The binder covers a surface made of one edge strand and one neighboring helix near the C-terminal end of the target, a DUF1257 domain-containing protein from Cyanobacteriota. Everything told here, complexes and outcomes alike, came from computational prediction and not from an assay, so whether any of these designs binds is unknown.

Target sequence: MSHFSTLRTKITESEILKSSLRDLGINVKTEADVRGYNGQRVRADIVAVLDGEYDLGWSRNADGTFDLIADLWGVAKKHNQTELINSINQKYAVNKTLAEVKRPGLQNANVKLVVQK

Starting binder, a 68-residue minibinder: GIRVVPPDPSTPYDIYLEVEPLGGVSLEELKEALKDLLRDFLSNFAPSLSPEEIDRIVEEAIYRAFDN

Here is the predicted structure of the unmutated complex.
């Protein structure tokens, strides 16, 4: 019996996802196992190694987007899983947009993303 | 500049683009590029929003910034 859930994301850029995880202070592995309930493991392209016995993983689909793969019940034992996943998605969105506004020739304007608390 | 309002107005975050057009630029081409950028941003930042909701937010943001 598997406790792993698979959730679709709009994430497409593996290097930006990895840097976003690192910005949040989360250890990253590539092509590694995601830890789940009772020693269960599933392979993922990118793994966020969390405190405790459970991880988050991402694997790229054929369409270029990543799925999130995790035993979310297990992750919830030591983390607020919703806040953690939201923080990762939000950091990714900000980092991707910061990269896109810096590219030469992308836009005929000076564009700056502002994030204020 | 142009501001994209978070999907939950009670959030403590203000997130927006500040834009300075370069001379000789087509305003219409700039607006379309900004809409594309904002759609992509929101699809990741607020994944619970439908594409239709994102389009509405983006169109309103551009209208307020440029055409009011």

The target strand ran from A109 to Q116, and the binder laid its own strand beside it: D14, Y16, E18 and E20 made backbone hydrogen bonds with Q116, V114, K112 and N110. Binder helix 1 crossed the hydrophobic patch formed by A93, V94, T97 and V101 on the target helix and V111, L113 and V115 on the strand. Polar and charged target residues, among them Q90, K96, E100 and N108, surrounded that patch.

The first variant carried P to T at position 12, Y to E at position 16 and E to Y at position 18. In the binder, P12 grazed Q116 and K117, Y16 lay against V114, and E18 formed a salt bridge with K112 and touched V114. The variant was predicted to be severely damaging, and the starting design stayed the current lead. The backbone bonds to V114 and K112 survived, but E16 lost its side-chain contact with V114 and Y18 had no charge to offer K112. The swap probably put a charge where a hydrophobic contact had been and removed one where it was useful.

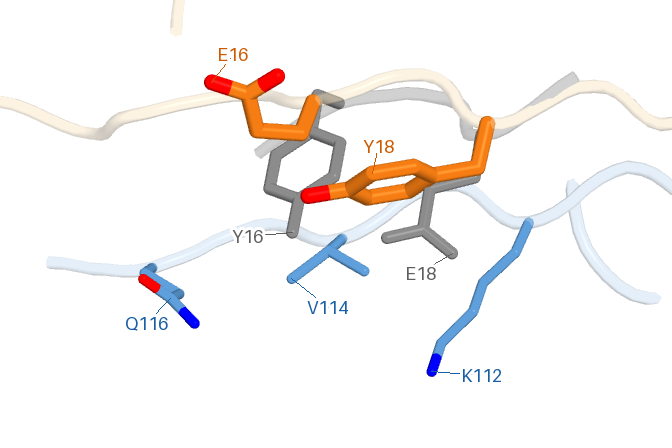
Y16E and E18Y beside target residues K112, V114 and Q116, with the old side chains gray, the new ones orange and the target blue. The close-ups each come from a single predicted structure, whose polar contacts are dashed; some don't hold up in repeat predictions, and the text doesn't count them.

The next variant combined L to K at position 22, E to S at position 29 and A to Y at position 33. L22 had a backbone bond with N108 and touched N108 and A109; E29 and A33 had no steady contact. This variant was superior by the score and became the current lead, so K22, S29 and Y33 were carried forward. K22 only skimmed N108, A109 and N110, while Y33 reached L106 on the target. The larger aromatic side chain at 33 may have helped by covering L106, though the three mutations were not separated.

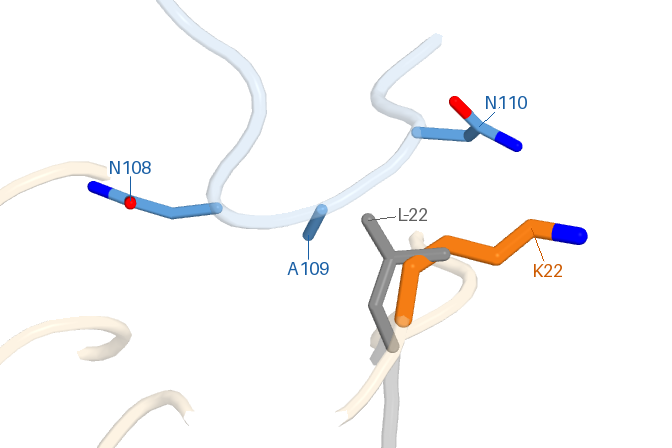
L22K near target residues N108, A109 and N110.

Then came D to Q at position 40 with F to S at position 41. D40 held a salt bridge with K96, and F41 sat on A93 and V94. The pair was expected to reduce affinity greatly, and the lead was unchanged. The prediction gave no dependable placement for the complex, so new contacts could not be read. Losing a charge opposite K96 and a large hydrophobic ring over the patch is a likely reason.

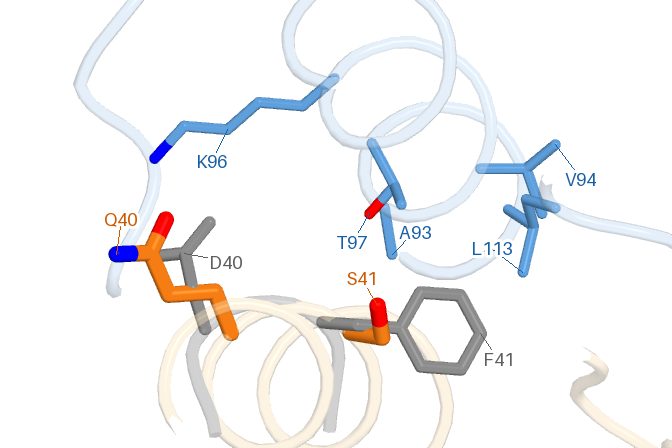
D40Q and F41S, laid onto the earlier design's pose, near target residues A93, V94, K96, T97 and L113.

Another variant had D to Q at position 14, N to L at position 44 and F to I at position 45. D14 shared a backbone bond with Q116, N44 touched Y92 and A93, and F45 covered Q90, A93 and V94. By the score it was inferior by a wide margin, and the lead stood. Again the binding pose was too uncertain to interpret. I45 is smaller than phenylalanine and lacks its ring, which may have left the patch less well filled.

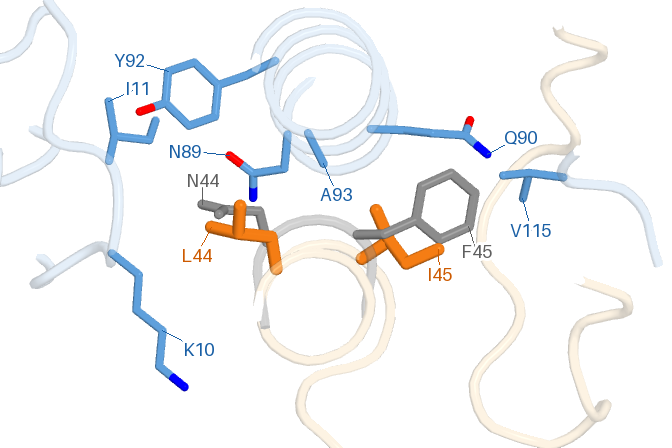
N44L and F45I near target residues K10, I11, N89, Q90, Y92, A93 and V115.

The following variant paired P to G at position 12 with V to E at position 25. P12 had no steady contact, and V25 rested on N108. The pair was predicted to be advantageous, and G12 and E25 joined the current lead. E25 kept the contact with N108, G12 came just within reach of K117, and Y33 now met Q107. A polar side chain plausibly suits N108 better than valine did, but the share due to G12 is unknown.

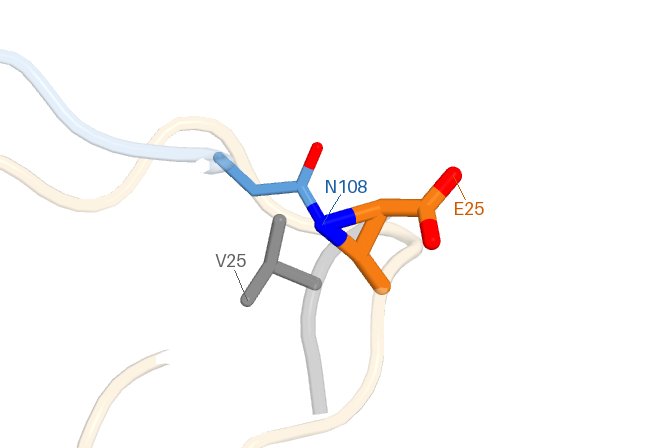
V25E beside target residue N108.

Next, L to I at position 30, L to Q at position 37 and F to W at position 45 were tried together. L30 lightly touched A109, L37 covered T97, E100 and V101, and F45 reached Q90, A93, V94 and V115. The variant was expected to reduce affinity strongly, leaving the lead in place. Q37 kept only E100, and W45 lost V115. A polar side chain at 37 probably gave up hydrophobic contact with V101.

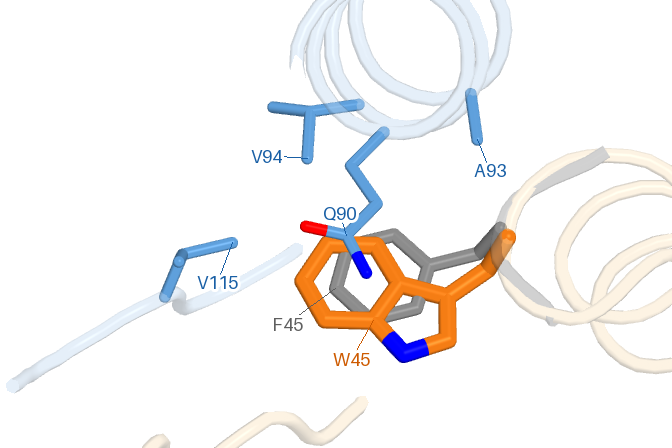
F45W near target residues Q90, A93, V94 and V115.

A variant with E to Q at position 18 and L to P at position 37 followed. E18 made its backbone bond with K112, and L37 lay over T97, E100 and V101. Its predicted effect was heavily damaging, and the lead was kept. No trustworthy pose emerged. Proline fits poorly inside a helix, so P37 may have disturbed helix 1, although Q18 also removed a negative charge near K112.

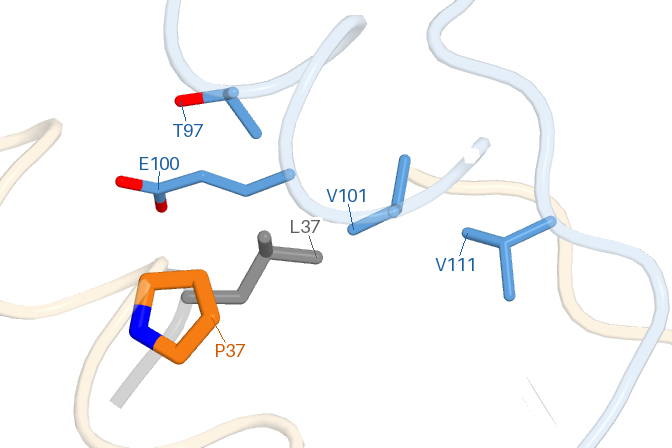
L37P near target residues T97, E100, V101 and V111.

Two helix positions changed in the next variant: L to M at position 37 and F to I at position 45. L37 touched T97, E100 and V101; F45 touched Q90, A93, V94 and V115. It scored far below the current lead, which remained. The model could not settle on a binding arrangement. M37 is still hydrophobic, so the smaller, ringless I45 is the easier loss to explain, but the two were not tested apart.

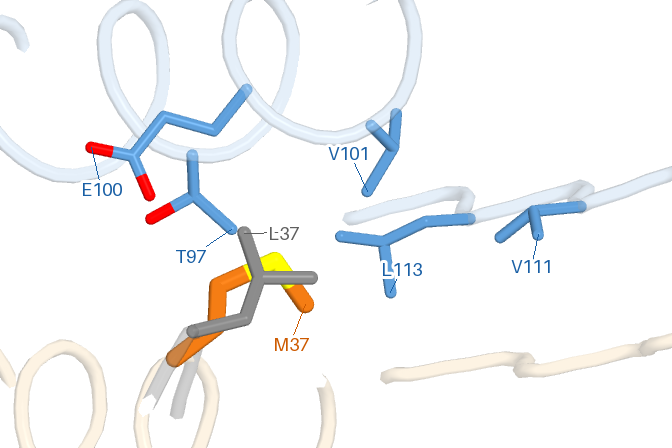
L37M near target residues T97, E100, V101, V111 and L113.

The variant after that had G to S at position 12 and E to K at position 18. G12 brushed K117, and E18 made its backbone bond with K112. Affinity was expected to drop sharply, and neither mutation was kept. K18 preserved the backbone bond, but I15 lost V115, Y33 lost Q107 and L37 lost E100. Placing a positive charge close to K112 likely caused repulsion.

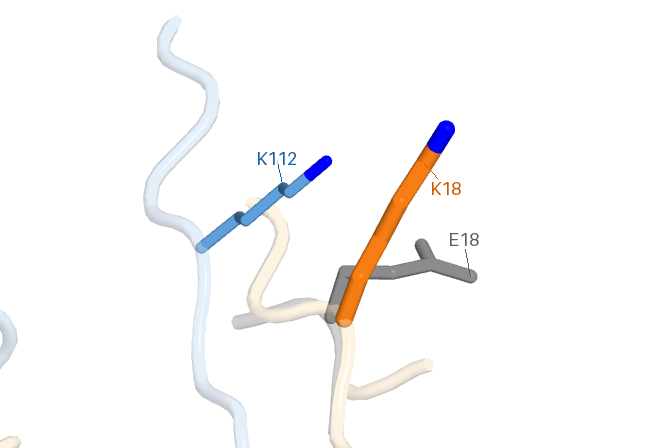
E18K beside target residue K112.

Y to A at position 33 was then combined with A to E at position 65. Y33 leaned on Q107, while A65 had no steady target contact. The variant was inferior by the score, and the lead did not change. A33 touched L106 but not Q107, E65 still met nothing, and contacts from L17 to V111 and from F45 to V94 disappeared. The smaller side chain at 33 probably covered less of the target.

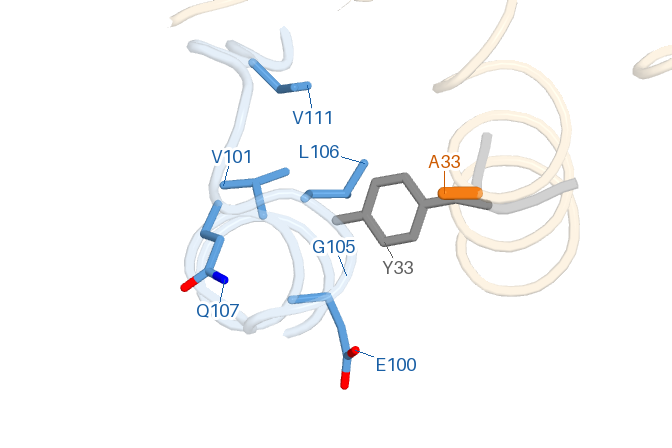
Y33A near target residues E100, V101, G105, L106, Q107 and V111.

Next came L to Y at position 37 and F to L at position 41. L37 covered T97, E100 and V101, and F41 reached A93, V94, L113 and V115. The pair was predicted to be very damaging, so the lead stayed as it was. The complex had no reliable pose. Y37 is bulkier and more polar than leucine, and L41 lacks an aromatic ring; either could have upset the fit.

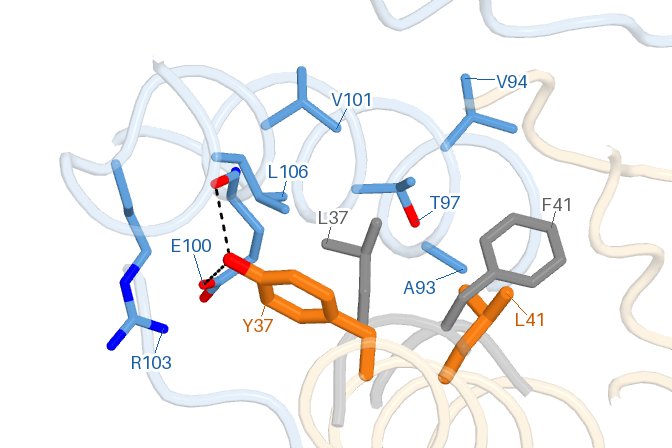
L37Y and F41L near target residues A93, V94, T97, E100, V101, R103 and L106.

The subsequent variant joined E to V at position 20 with Y to A at position 33. E20 had a backbone bond with N110, and Y33 met Q107. It was expected to reduce affinity, and the lead held. V20 kept the backbone bond, whereas A33 made only slight contact with L106. The lost aromatic surface at 33 is a reasonable explanation, though V20 may have contributed.

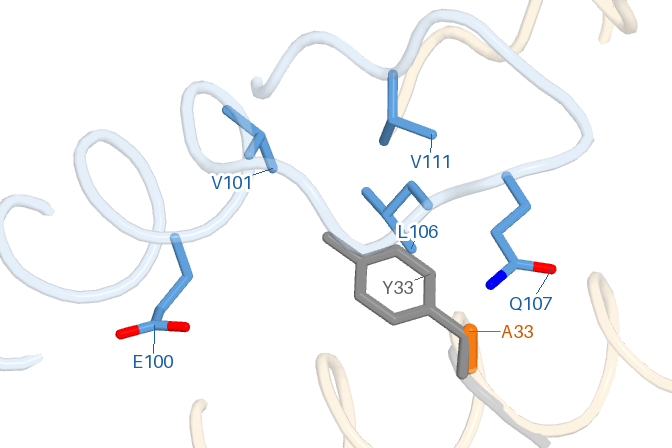
Y33A near target residues E100, V101, L106, Q107 and V111.

D to T at position 8 and N to H at position 44 made up the next variant. D8 had no steady contact, and N44 touched K10, Y92 and A93. It was expected to enhance affinity and became the current lead, carrying T8 and H44 forward. H44 met the same three target residues, and Y33 lost Q107, so the contacts do not account for the gain. An aromatic ring beside Y92 may be part of it.

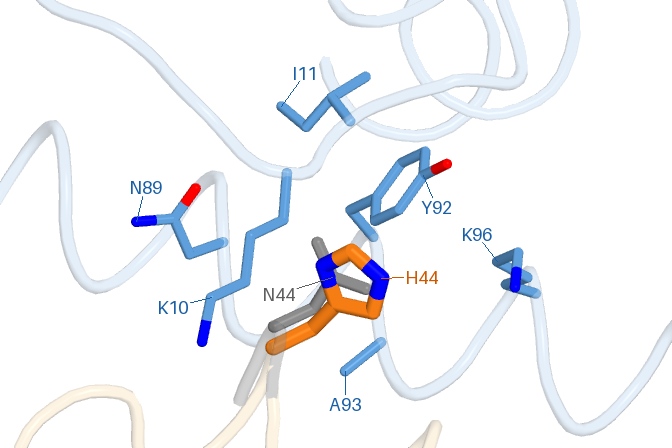
N44H near target residues K10, I11, N89, Y92, A93 and K96.

Another variant brought G to P at position 12, K to L at position 22 and Y to A at position 33. G12 brushed K117, K22 covered N108 and A109, and Y33 lightly touched E100, V101, L106 and V111. The set was inferior by the score, and the lead was retained. L22 regained its backbone bond with N108 and added N110, but A33 only grazed G105 and L106, and F41 and F45 lost strand contacts. More contact at 22 did not compensate, perhaps because the small A33 left a gap.

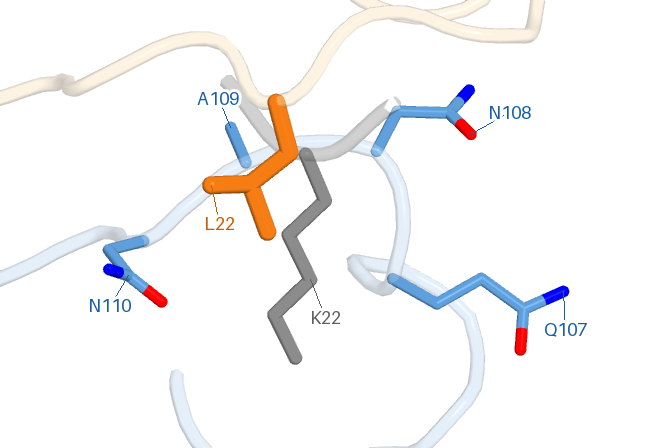
K22L near target residues Q107, N108, A109 and N110.

I to L at position 15 and F to V at position 45 came next. I15 touched V115, and F45 covered Q90, A93, V94 and V115. Predicted affinity fell steeply, and the lead was unaltered. L15 kept V115 and E18 gained a salt bridge with K112, yet V45 retained only Q90. Valine is probably too small to cover this part of the patch.

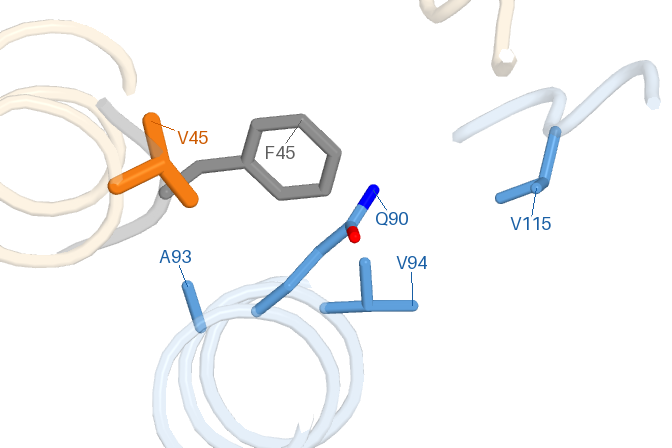
F45V near target residues Q90, A93, V94 and V115.

The next variant had Y to R at position 13 and Y to L at position 16. Y13 spanned V115, Q116 and K117; Y16 made a backbone bond with V114 and rested on it. By the score it was much inferior, and both tyrosines stayed in the lead. The pose was not dependable. R13 would have brought a positive charge near K117, a likely source of repulsion.

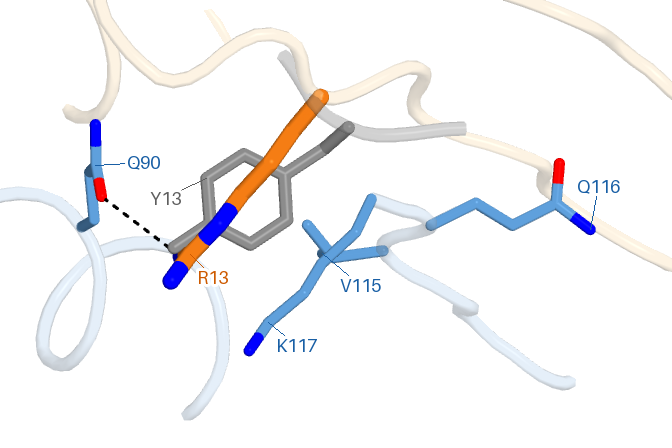
Y13R near target residues Q90, V115, Q116 and K117.

D to P at position 14, E to S at position 25 and L to Q at position 37 were then combined. D14 had its backbone bond with Q116, E25 touched N108, and L37 covered T97, E100 and V101. The variant was predicted to be extremely damaging and was not carried forward. No clear binding mode was found. Q37 again put a polar side chain where leucine had met V101, which may have weakened the contact.

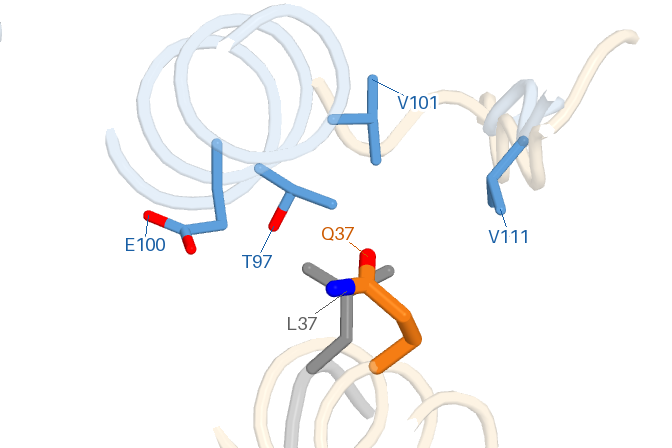
L37Q, laid onto the earlier design's pose, near target residues T97, E100, V101 and V111.

A further variant held Y to N at position 13 and F to V at position 45. Y13 covered V115, Q116 and K117, and F45 reached Q90, A93, V94 and V115. A large loss of affinity was expected, and the lead persisted. The prediction left the binder without a firm position. Two aromatic side chains had been replaced by smaller ones, likely shrinking the hydrophobic contact.

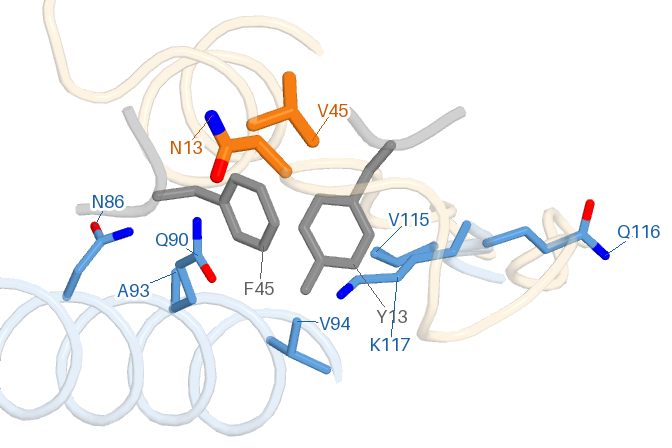
Y13N and F45V, laid onto the earlier design's pose, near target residues N86, Q90, A93, V94, V115, Q116 and K117.

H to F at position 44 was paired with D to S at position 55. H44 touched K10, Y92 and A93, and D55 had no steady contact. The variant was predicted to be tolerated, with a score about equal to the lead's, and the lead was kept. F44 held the same contacts and added I11, while F45 gained a backbone bond to Q90. Those extra contacts brought no clear gain; either aromatic ring seemed acceptable beside Y92.

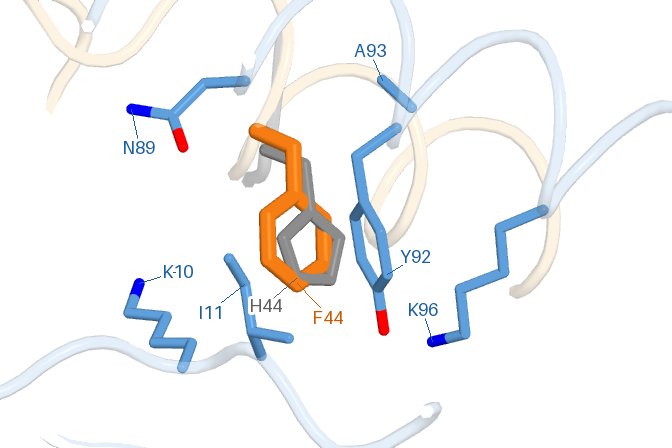
H44F near target residues K10, I11, N89, Y92, A93 and K96.

The overall best was therefore the variant that introduced T8 and H44, which also carried G12, K22, E25, S29 and Y33. It was predicted to be far superior to the starting design, with a confidently modelled interface.

Final binder: GIRVVPPTPSTGYDIYLEVEPKGGESLESLKEYLKDLLRDFLSHFAPSLSPEEIDRIVEEAIYRAFDN

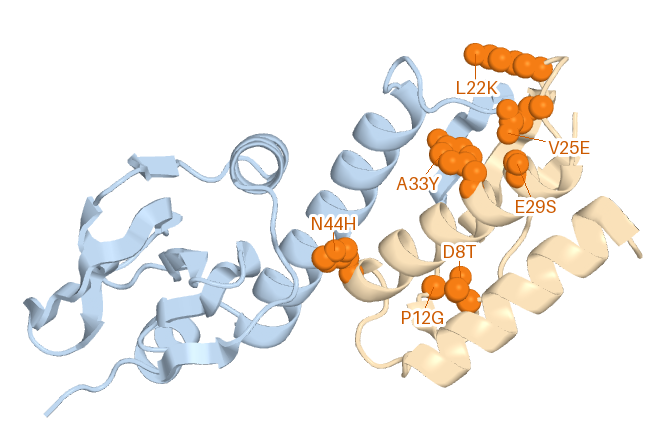
The whole final complex, with the target pale blue, the binder pale orange and the side chains that differ from the start as orange spheres.

For this target, the predictions favored a binder strand paired by its backbone with N110 through Q116, and a helix presenting hydrophobic side chains to the patch beside it. L37, F41 and F45 appeared to carry much of that helix contact. Every replacement tried at these positions belonged to a strongly unfavorable variant, including W, I and V at 45, but always alongside other mutations, so the cost of each is uncertain. Y13 and Y16 followed the same pattern at the strand end of the interface.

Charge mattered at the edges. A negative side chain at 18 suited K112, and D40 suited K96; the variants that changed them all fared much worse, again in combination. At 44, H or F was accepted beside Y92. At 33, a large aromatic side chain looked preferable to alanine: Y arrived in a favorable variant, and all three returns to A came in unfavorable ones. Near N108, K22 and E25 were compatible with good predictions, though neither was isolated.

What the predictions advised against was polar or undersized side chains over the hydrophobic patch, proline within helix 1, and positive charge facing K112 or K117. They also cautioned against counting contacts alone, since added ones did not always bring a better predicted result.